Reading an antibody interface on ribosomal protein uL24B

An arginine on a loop of the eukaryotic large ribosomal subunit protein uL24B lay in the middle of the site examined here, where both chains of an antibody Fv reached it. Around it were several lysines, a histidine and a short strand of small, uncharged residues. A series of Fv variants was ranked against this target. Every structure and every effect described below came from computer prediction, and none was confirmed by experiment.

Target sequence: MAKQSLDVSSDRRKARKAYFTAPSSERRVLLSAPLSKELRAQYGIKALPIRRDDEVLVVRGSKKGQEGKISSVYRLKFAVQVDKVTKEKVNGASVPINLHPSKLVITKLHLDKDRKALIQRKGGKLE

Starting Fv: VH: QVQLVQSGAEVKKPGASVKVSCKASGYTFTDSEINWVRQAPGQGLEWMGDIYPGKGVAQYDKKFQGRVTMTRDTSISTAYMELSRLRSDDTAVYYCARAEDDEDSPPGIDVWGQGTTVTVSS VL: DIQMTQSPSFLSASVGDRVTITCRASQGVIYYLAWYQQKPEKAPKRLIYAASRLDSGVPSRFSGSGSGTEFTLTISSLQPEDFATYYCQQYFFVEWTFGQGTKLEIK

Predicted structure:
Amino acid sequence: MAKQSLDVSSDRRKARKAYFTAPSSERRVLLSAPLSKELRAQYGIKALPIRRDDEVLVVRGSKKGQEGKISSVYRLKFAVQVDKVTKEKVNGASVPINLHPSKLVITKLHLDKDRKALIQRKGGKLE
Amino acid sequence: QVQLVQSGAEVKKPGASVKVSCKASGYTFTDSEINWVRQAPGQGLEWMGDIYPGKGVAQYDKKFQGRVTMTRDTSISTAYMELSRLRSDDTAVYYCARAEDDEDSPPGIDVWGQGTTVTVSS
Amino acid sequence: DIQMTQSPSFLSASVGDRVTITCRASQGVIYYLAWYQQKPEKAPKRLIYAASRLDSGVPSRFSGSGSGTEFTLTISSLQPEDFATYYCQQYFFVEWTFGQGTKLEIK
């Protein structure tokens, strides 16, 4: 984790994050990530709500360059977890980190009926 | 306090290259991305790309792909932007800027360097 | 590329006026929008982030609103130091883009 503000960052920073929760009635839209250039060309849309089993690239932050599959989506925290993107605890265990979707680009879509319908509703194509 | 201090103004001929430096202080240099943004005279702001100094991973806007290289030297907390094959329309003020970068919050630019004027003229 | 279009491009106003500047994104950016103020020969200064959050030290006469594709910066009572150029910026997509700017001049 990349923040090292000495003392001023603790409670005030967490309070700022919590205050930004739920500005709209549909939290799924708030957890959207951009599609890769290739997927944008393929599907004709630029972003989608993130879903479990999508594959992503981390494009910002200390984990920039890492890839993996979305393992968990936490809508109330506005965060996702990605397989293989972890931190190590003192005891050597690997634990997932929470990532804001703005740090991610979707590189492979998990497609099911609902996802295909969503793509068409947003004006995309399913070739 | 957090500061980004850039190298001085440059005058270049078309076809040359320019390398602008950006020295960071007041925070852990490897913890936050450095963005490069330019502004031509009388024009708006144009994002060029960024670098994450910890791993040295950079990404560039496609307009500059092939002409720009962003690097850093972590031993002196300094980021660099090099633009090659300069043209007269590359005349601009070049800014480095730190992105706020908590892993679980949206990024945003919170600190700007003072800018470096690069003039490209024959 | 995501285009950010500001309206108006130029605005003349008097001290004390209420001023509104609009920013439209060509694709939804949720609330990943910032507003910057720039005075001549100076670096930009962030005023608003996350569409509506005031940056530290920014006077309360500045406010931001909107989400998705439509955003507004409001100055409730214009002060002499507020004459500047204002930019919106989206930071949802990797390729960050700025609006073309709104120059606010003294009438």

Residues were numbered sequentially along each chain, without an antibody numbering scheme, which made the central arginine target R60. Each step applied one or two substitutions to the parent, meaning the best design up to that point, and was judged against it.

The first step paired light-chain Y31->T in CDR-L1 with light-chain W96->A in CDR-L3, and the modelled interaction got much weaker. In the parent, Y31 had rested against target L30 and W96 against target R60. The variant could not be placed reliably on the target, so its contacts were unknown. Removing two aromatic rings may have cost too much buried surface, but neither substitution could be blamed alone. The starting design remained the parent.

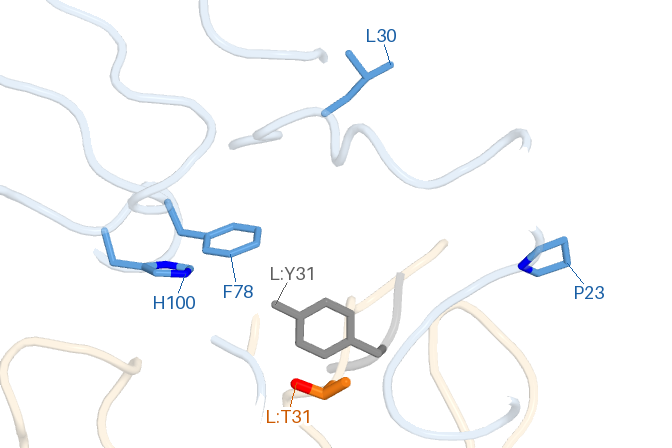
Light-chain Y31->T is shown with the old side chain in gray, the new one in orange, and target P23, L30, F78 and H100 in blue. Throughout, dashed lines are the polar contacts of just the one model drawn; the description keeps to bonds found in a majority of the models.

Heavy-chain K55->N, in CDR-H2, was expected to help. The lysine had only grazed target K64 and Q66, whereas the asparagine formed a hydrogen bond to the backbone of K64. A short, neutral amide plausibly suited this spot because it could engage the main chain without bringing a positive charge close to a target lysine. This variant became the parent.

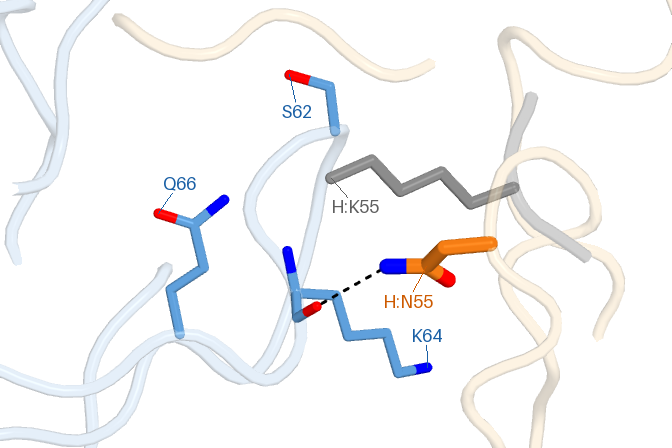
Heavy-chain K55->N is shown beside target S62, K64 and Q66.

With light-chain I30->F in CDR-L1, the modelled interaction stayed about the same. The isoleucine had leaned on target L30, and the phenylalanine lay against target V29 and S32 instead. Nearby, light-chain F93 exchanged target A47 for R40, and light-chain I2 lost touch with target K46. The larger side chain seemed to redistribute the packing without adding to it, and the parent was kept.

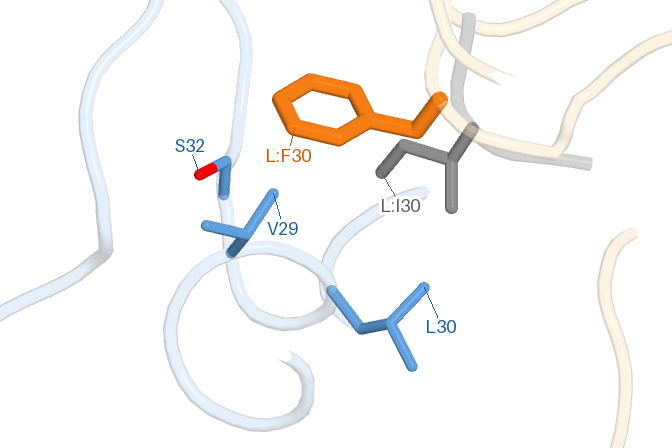
Light-chain I30->F appears with target V29, L30 and S32.

The next step, heavy-chain N55->D, was expected to hurt badly. The asparagine had bonded to the backbone of target K64, but with aspartate no dependable arrangement of the complex emerged. The two side chains are nearly the same size, yet only asparagine can donate a hydrogen bond, which may have been the difference that mattered. A neighbouring target lysine did not make a negative charge welcome, and N55 stayed.

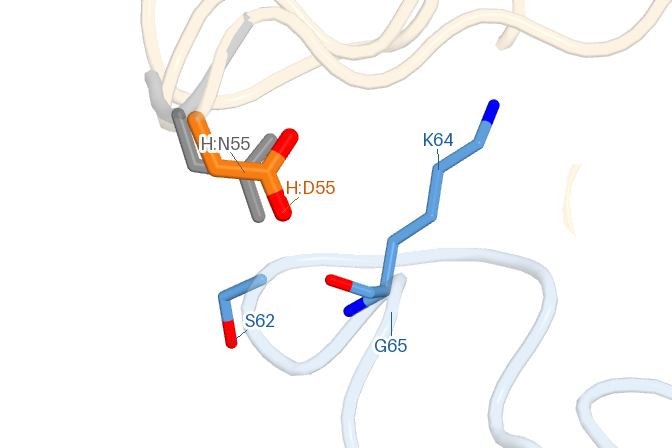
Heavy-chain N55->D is laid onto the parent's pose, next to target S62, K64 and G65.

Heavy-chain D50->N and V57->T, made together in CDR-H2, left the modelled interaction far weaker. D50 had formed salt bridges with target R60 and K64, while V57 had packed against K64. The variant's position on the target was too uncertain to yield new contacts. Neutralizing a carboxylate that served both basic residues was a plausible cause, although the more polar threonine could also have contributed. Neither substitution was kept.

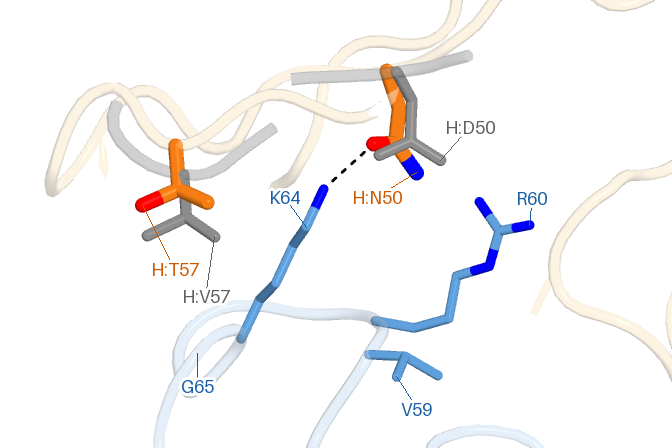
Heavy-chain D50->N and V57->T are drawn with target V59, R60, K64 and G65.

The modelled interaction got weaker with light-chain Y32->G in CDR-L1. The tyrosine had made a hydrogen bond to target H100 and lain against H100 and S102, while glycine held no lasting contact. Its neighbours adjusted: light-chain I30 reached target V29, and light-chain Y31 reached target H100 and the backbone of target S32. These gains apparently fell short of replacing a side chain that offered both a flat face and a hydroxyl group. The parent stood.

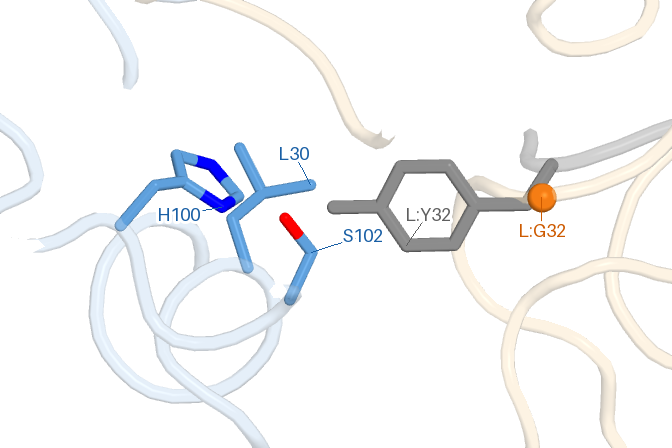
Light-chain Y32->G is shown near target L30, H100 and S102.

Light-chain F93->Y, in CDR-L3, was expected to make little difference. The phenylalanine had touched target P34, K46 and A47. The tyrosine kept P34 and K46 and met R40 in place of A47, while heavy-chain P107 picked up contact with target R60. The ring common to both residues probably did most of the work, and the substitution was not carried forward.

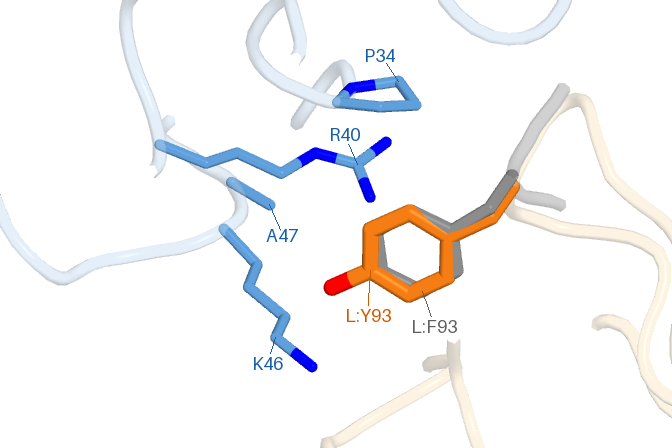
Light-chain F93->Y appears among target P34, R40, K46 and A47.

One position earlier in the same loop, light-chain F92->L made the modelled interaction much weaker. The phenylalanine had covered target S32, A33, P34 and A47, and the leucine variant gave no trustworthy placement. Small side chains like these can form a shallow surface that suits a broad, flat ring. Leucine is also hydrophobic, so the loss pointed to size and shape. F92 was retained.

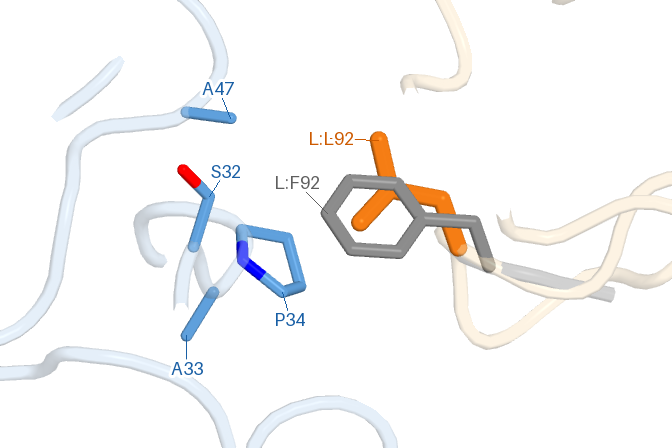
Light-chain F92->L is shown against target S32, A33, P34 and A47.

In CDR-H3, heavy-chain E103->D and S105->D together were expected to help. E103 had hydrogen bonded to target S62 and, backbone to backbone, to target H100, whereas D103 formed a salt bridge with target K103. The backbone of S105 had bonded to that same lysine, but D105 had no consistent partner. Extra negative charge may have suited this basic region, though the step could not divide the credit between the substitutions. Both passed into the new parent.

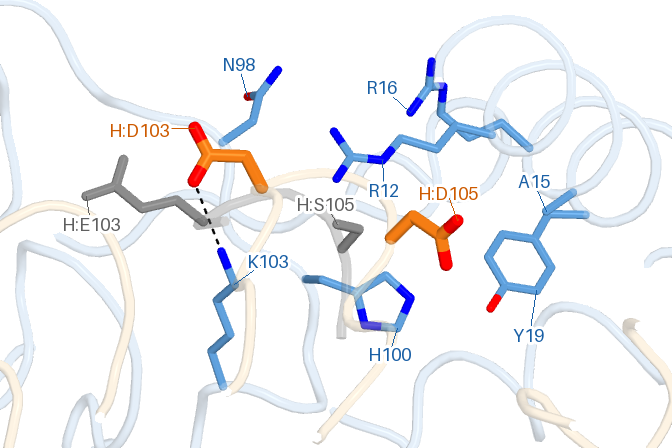
Heavy-chain E103->D and S105->D are drawn with target R12, A15, R16, Y19, N98, H100 and K103.

Light-chain F92->I was expected to hurt severely. Where the ring had spanned target S32, A33, P34 and A47, isoleucine only brushed P34 and A47, and the Fv shifted on the target. Light-chain I2 and I30 lost their contacts with target K46 and L30, respectively. Heavy-chain D103 left target K103 to hydrogen bond with S62 and touch I97. As with leucine, a branched aliphatic side chain seemed unable to stand in for the ring, and the parent was unchanged.

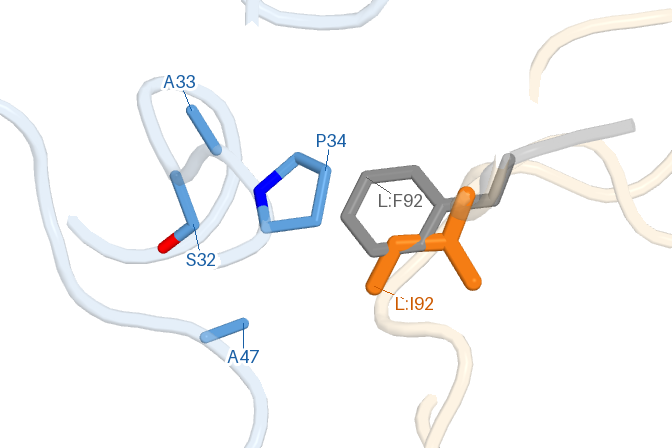
Light-chain F92->I is shown with target S32, A33, P34 and A47.

After heavy-chain D103->S, the modelled interaction was about as strong as before. The aspartate's salt bridge with target K103 disappeared, and the serine made only glancing contact with target H100 and K103. This suggested that the bridge contributed little overall, and it cautioned against attributing the earlier CDR-H3 gain to that contact. The parent kept D103.

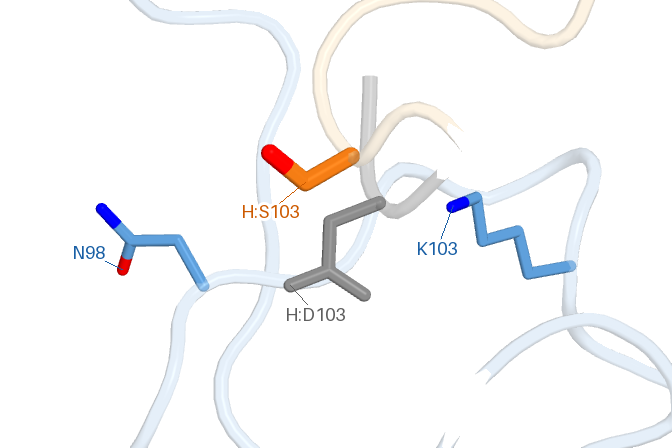
Heavy-chain D103->S appears beside target N98 and K103.

Combining heavy-chain V57->T with heavy-chain D102->Y weakened the modelled interaction. The threonine lay against target K64, as the valine had. D102 had scarcely reached target K103, whereas Y102 packed against target S9 and R13 and bonded to K103 through its backbone. Meanwhile, heavy-chain D103 traded its salt bridge with that lysine for hydrogen bonds to target S62 and contact with I97. These contacts did not clearly explain the decline, which might have reflected the lost negative charge, the added polarity at position 57, or both. The pair was dropped.

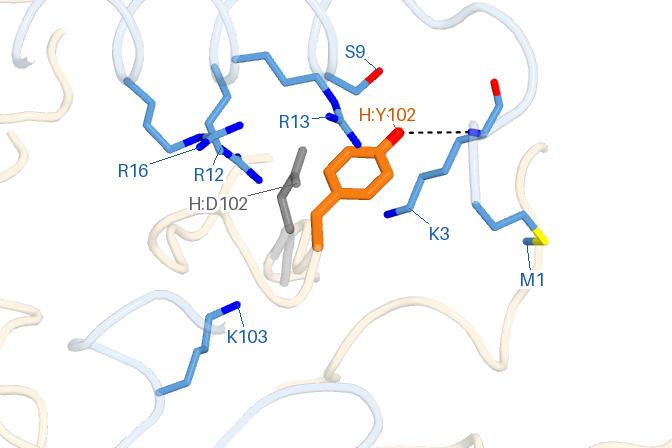
Heavy-chain D102->Y is shown with target residues including S9, R12, R13, R16 and K103.

Light-chain V94->E, in CDR-L3, was expected to hurt. The valine had sat against target V59, with its backbone bonded to target R60. Glutamate preserved that bond, added a salt bridge to target R40 and touched target V105, but it gave up V59. Packing of heavy-chain Q59 against target K64 and of light-chain I2 against target K46 also vanished. The new ion pair apparently did not repay the lost nonpolar fit, so V94 remained.

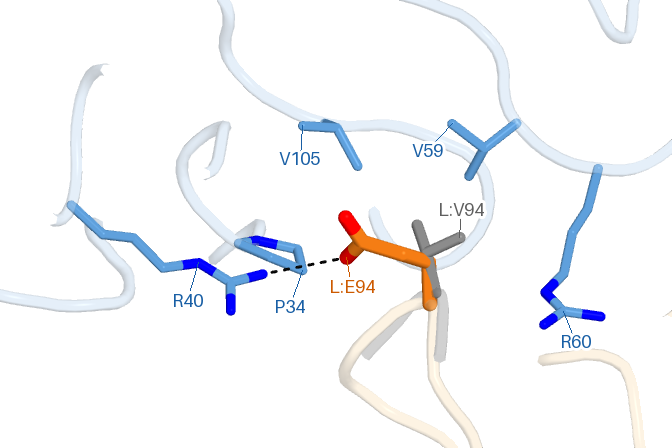
Light-chain V94->E is drawn among target P34, R40, V59, R60 and V105.

The modelled interaction hardly changed with light-chain W96->S. The tryptophan had lain against target R60, and the serine found no regular contact. Heavy-chain E33 also lost its salt bridge to R60, while the backbone of light-chain Y91 gained a hydrogen bond to it, perhaps in compensation. The large ring thus looked dispensable in this parent. That did not settle the cause of the first step's result, which involved alanine, a second substitution and a different parent. The serine was not adopted.

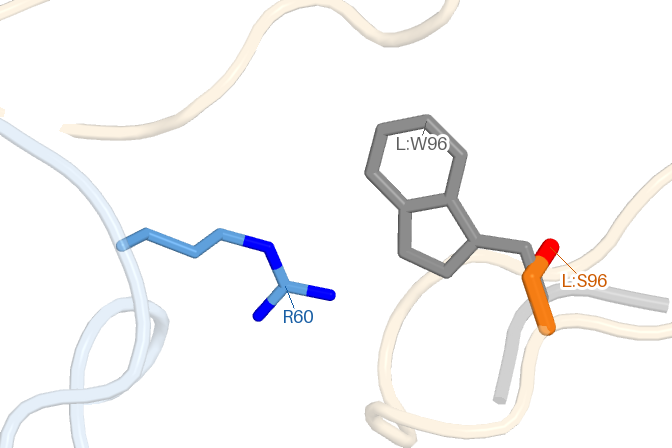
Light-chain W96->S is shown next to target R60.

Heavy-chain Y52->N, in CDR-H2, sharply weakened the modelled interaction. The tyrosine had stretched along target G61, S62 and K64. The asparagine still touched K64 and made a hydrogen bond to the backbone of G61, but it covered less of the loop. Glycine leaves the main chain exposed, and a ring lying over it was probably worth more than the new polar contact. The parent held on to Y52.

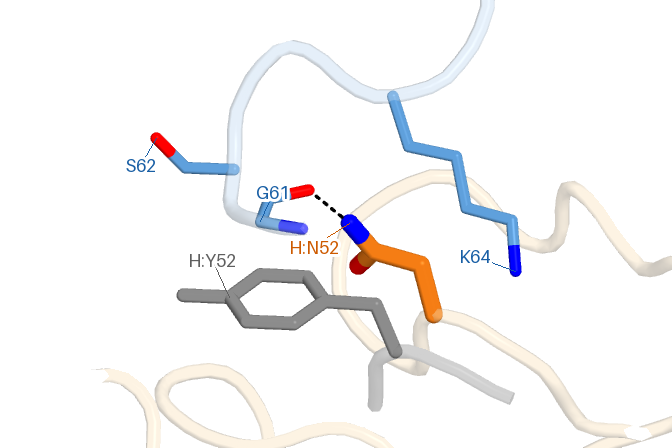
Heavy-chain Y52->N appears with target G61, S62 and K64.

Heavy-chain D105->V, in CDR-H3, was expected neither to help nor to hurt appreciably. The aspartate had lacked a stable partner, and the valine merely skimmed target R16 and Y19. Elsewhere, heavy-chain E33 lost its salt bridge with target R60, and light-chain Y32 stopped packing against target H100. Tolerance of such different side chains suggested that position 105 was only loosely engaged in this parent, and D105 was left in place.

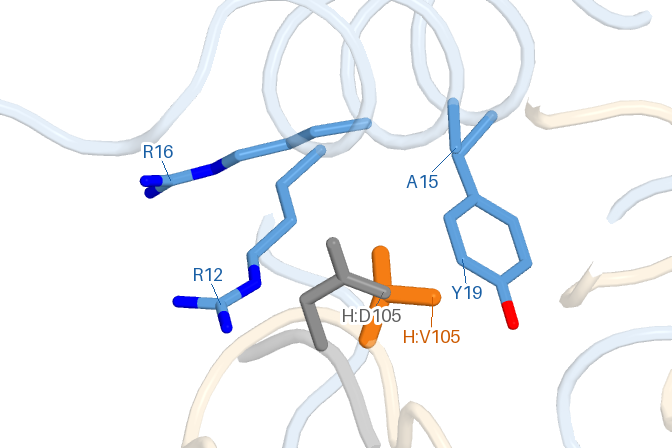
Heavy-chain D105->V is shown near target R12, A15, R16 and Y19.

With heavy-chain P106->E, also in CDR-H3, the modelled interaction got stronger. The proline had rested on target S102, while the glutamate only lightly touched target R12, H100, S102 and K103, so its own contacts explained little. Around it, heavy-chain E100 gained contact with target R12, and heavy-chain D103 exchanged its salt bridge with target K103 for hydrogen bonds to the side chain and backbone of target S62. Removing the proline may have let the loop settle differently, and the added charge may have suited its basic surroundings. The substitution was kept.

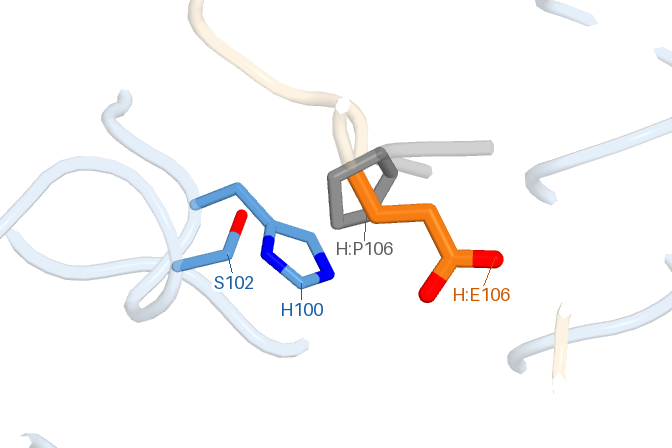
Heavy-chain P106->E is drawn beside target H100 and S102.

That variant was the best of the series. It carried heavy-chain K55->N, E103->D, S105->D and P106->E with an unchanged light chain. Its interface was predicted with confidence, and its modelled interaction was far stronger than that of the starting design.

Final Fv: VH: QVQLVQSGAEVKKPGASVKVSCKASGYTFTDSEINWVRQAPGQGLEWMGDIYPGNGVAQYDKKFQGRVTMTRDTSISTAYMELSRLRSDDTAVYYCARAEDDDDDEPGIDVWGQGTTVTVSS VL: DIQMTQSPSFLSASVGDRVTITCRASQGVIYYLAWYQQKPEKAPKRLIYAASRLDSGVPSRFSGSGSGTEFTLTISSLQPEDFATYYCQQYFFVEWTFGQGTKLEIK

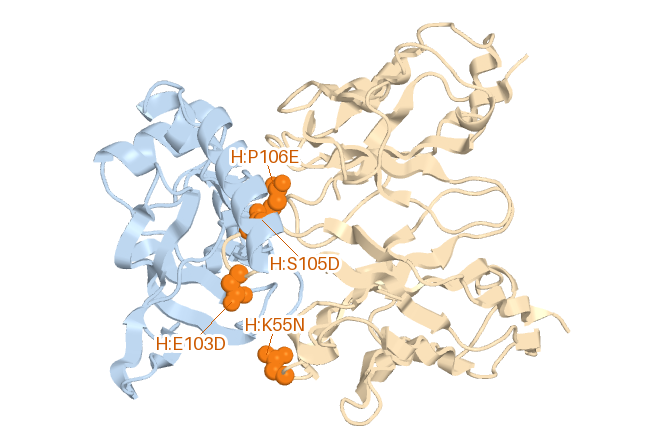
The whole final complex is shown with the target in pale blue, the Fv in pale orange, and the side chains that differ from the start as orange spheres.

Taken together, the predictions favored aromatic rings over the target's small residues and exposed backbone. Light-chain F92 on target S32, A33, P34 and A47 and heavy-chain Y52 along target G61, S62 and K64 were the clearest cases, followed by light-chain Y32 at target H100 and S102. They also favored a neutral amide at heavy-chain position 55, facing the backbone of target K64, and a compact nonpolar side chain at light-chain position 94, against target V59.

Around that packing, the favored design met the target's positive charges with acidic residues. Heavy-chain E33 and D50 paired with target R60 and K64, although neither was tested alone. In the final CDR-H3, heavy-chain E100, D101 and D105 formed salt bridges with target R12, K103 and R16, respectively, and glutamate was preferred to proline at heavy-chain position 106. Light-chain positions 30, 93 and 96 and heavy-chain positions 103 and 105 each tolerated the single substitution tried there. The predictions argued against shrinking the key rings and against placing an acid at heavy-chain position 55 or light-chain position 94 simply because a basic target residue lay within reach.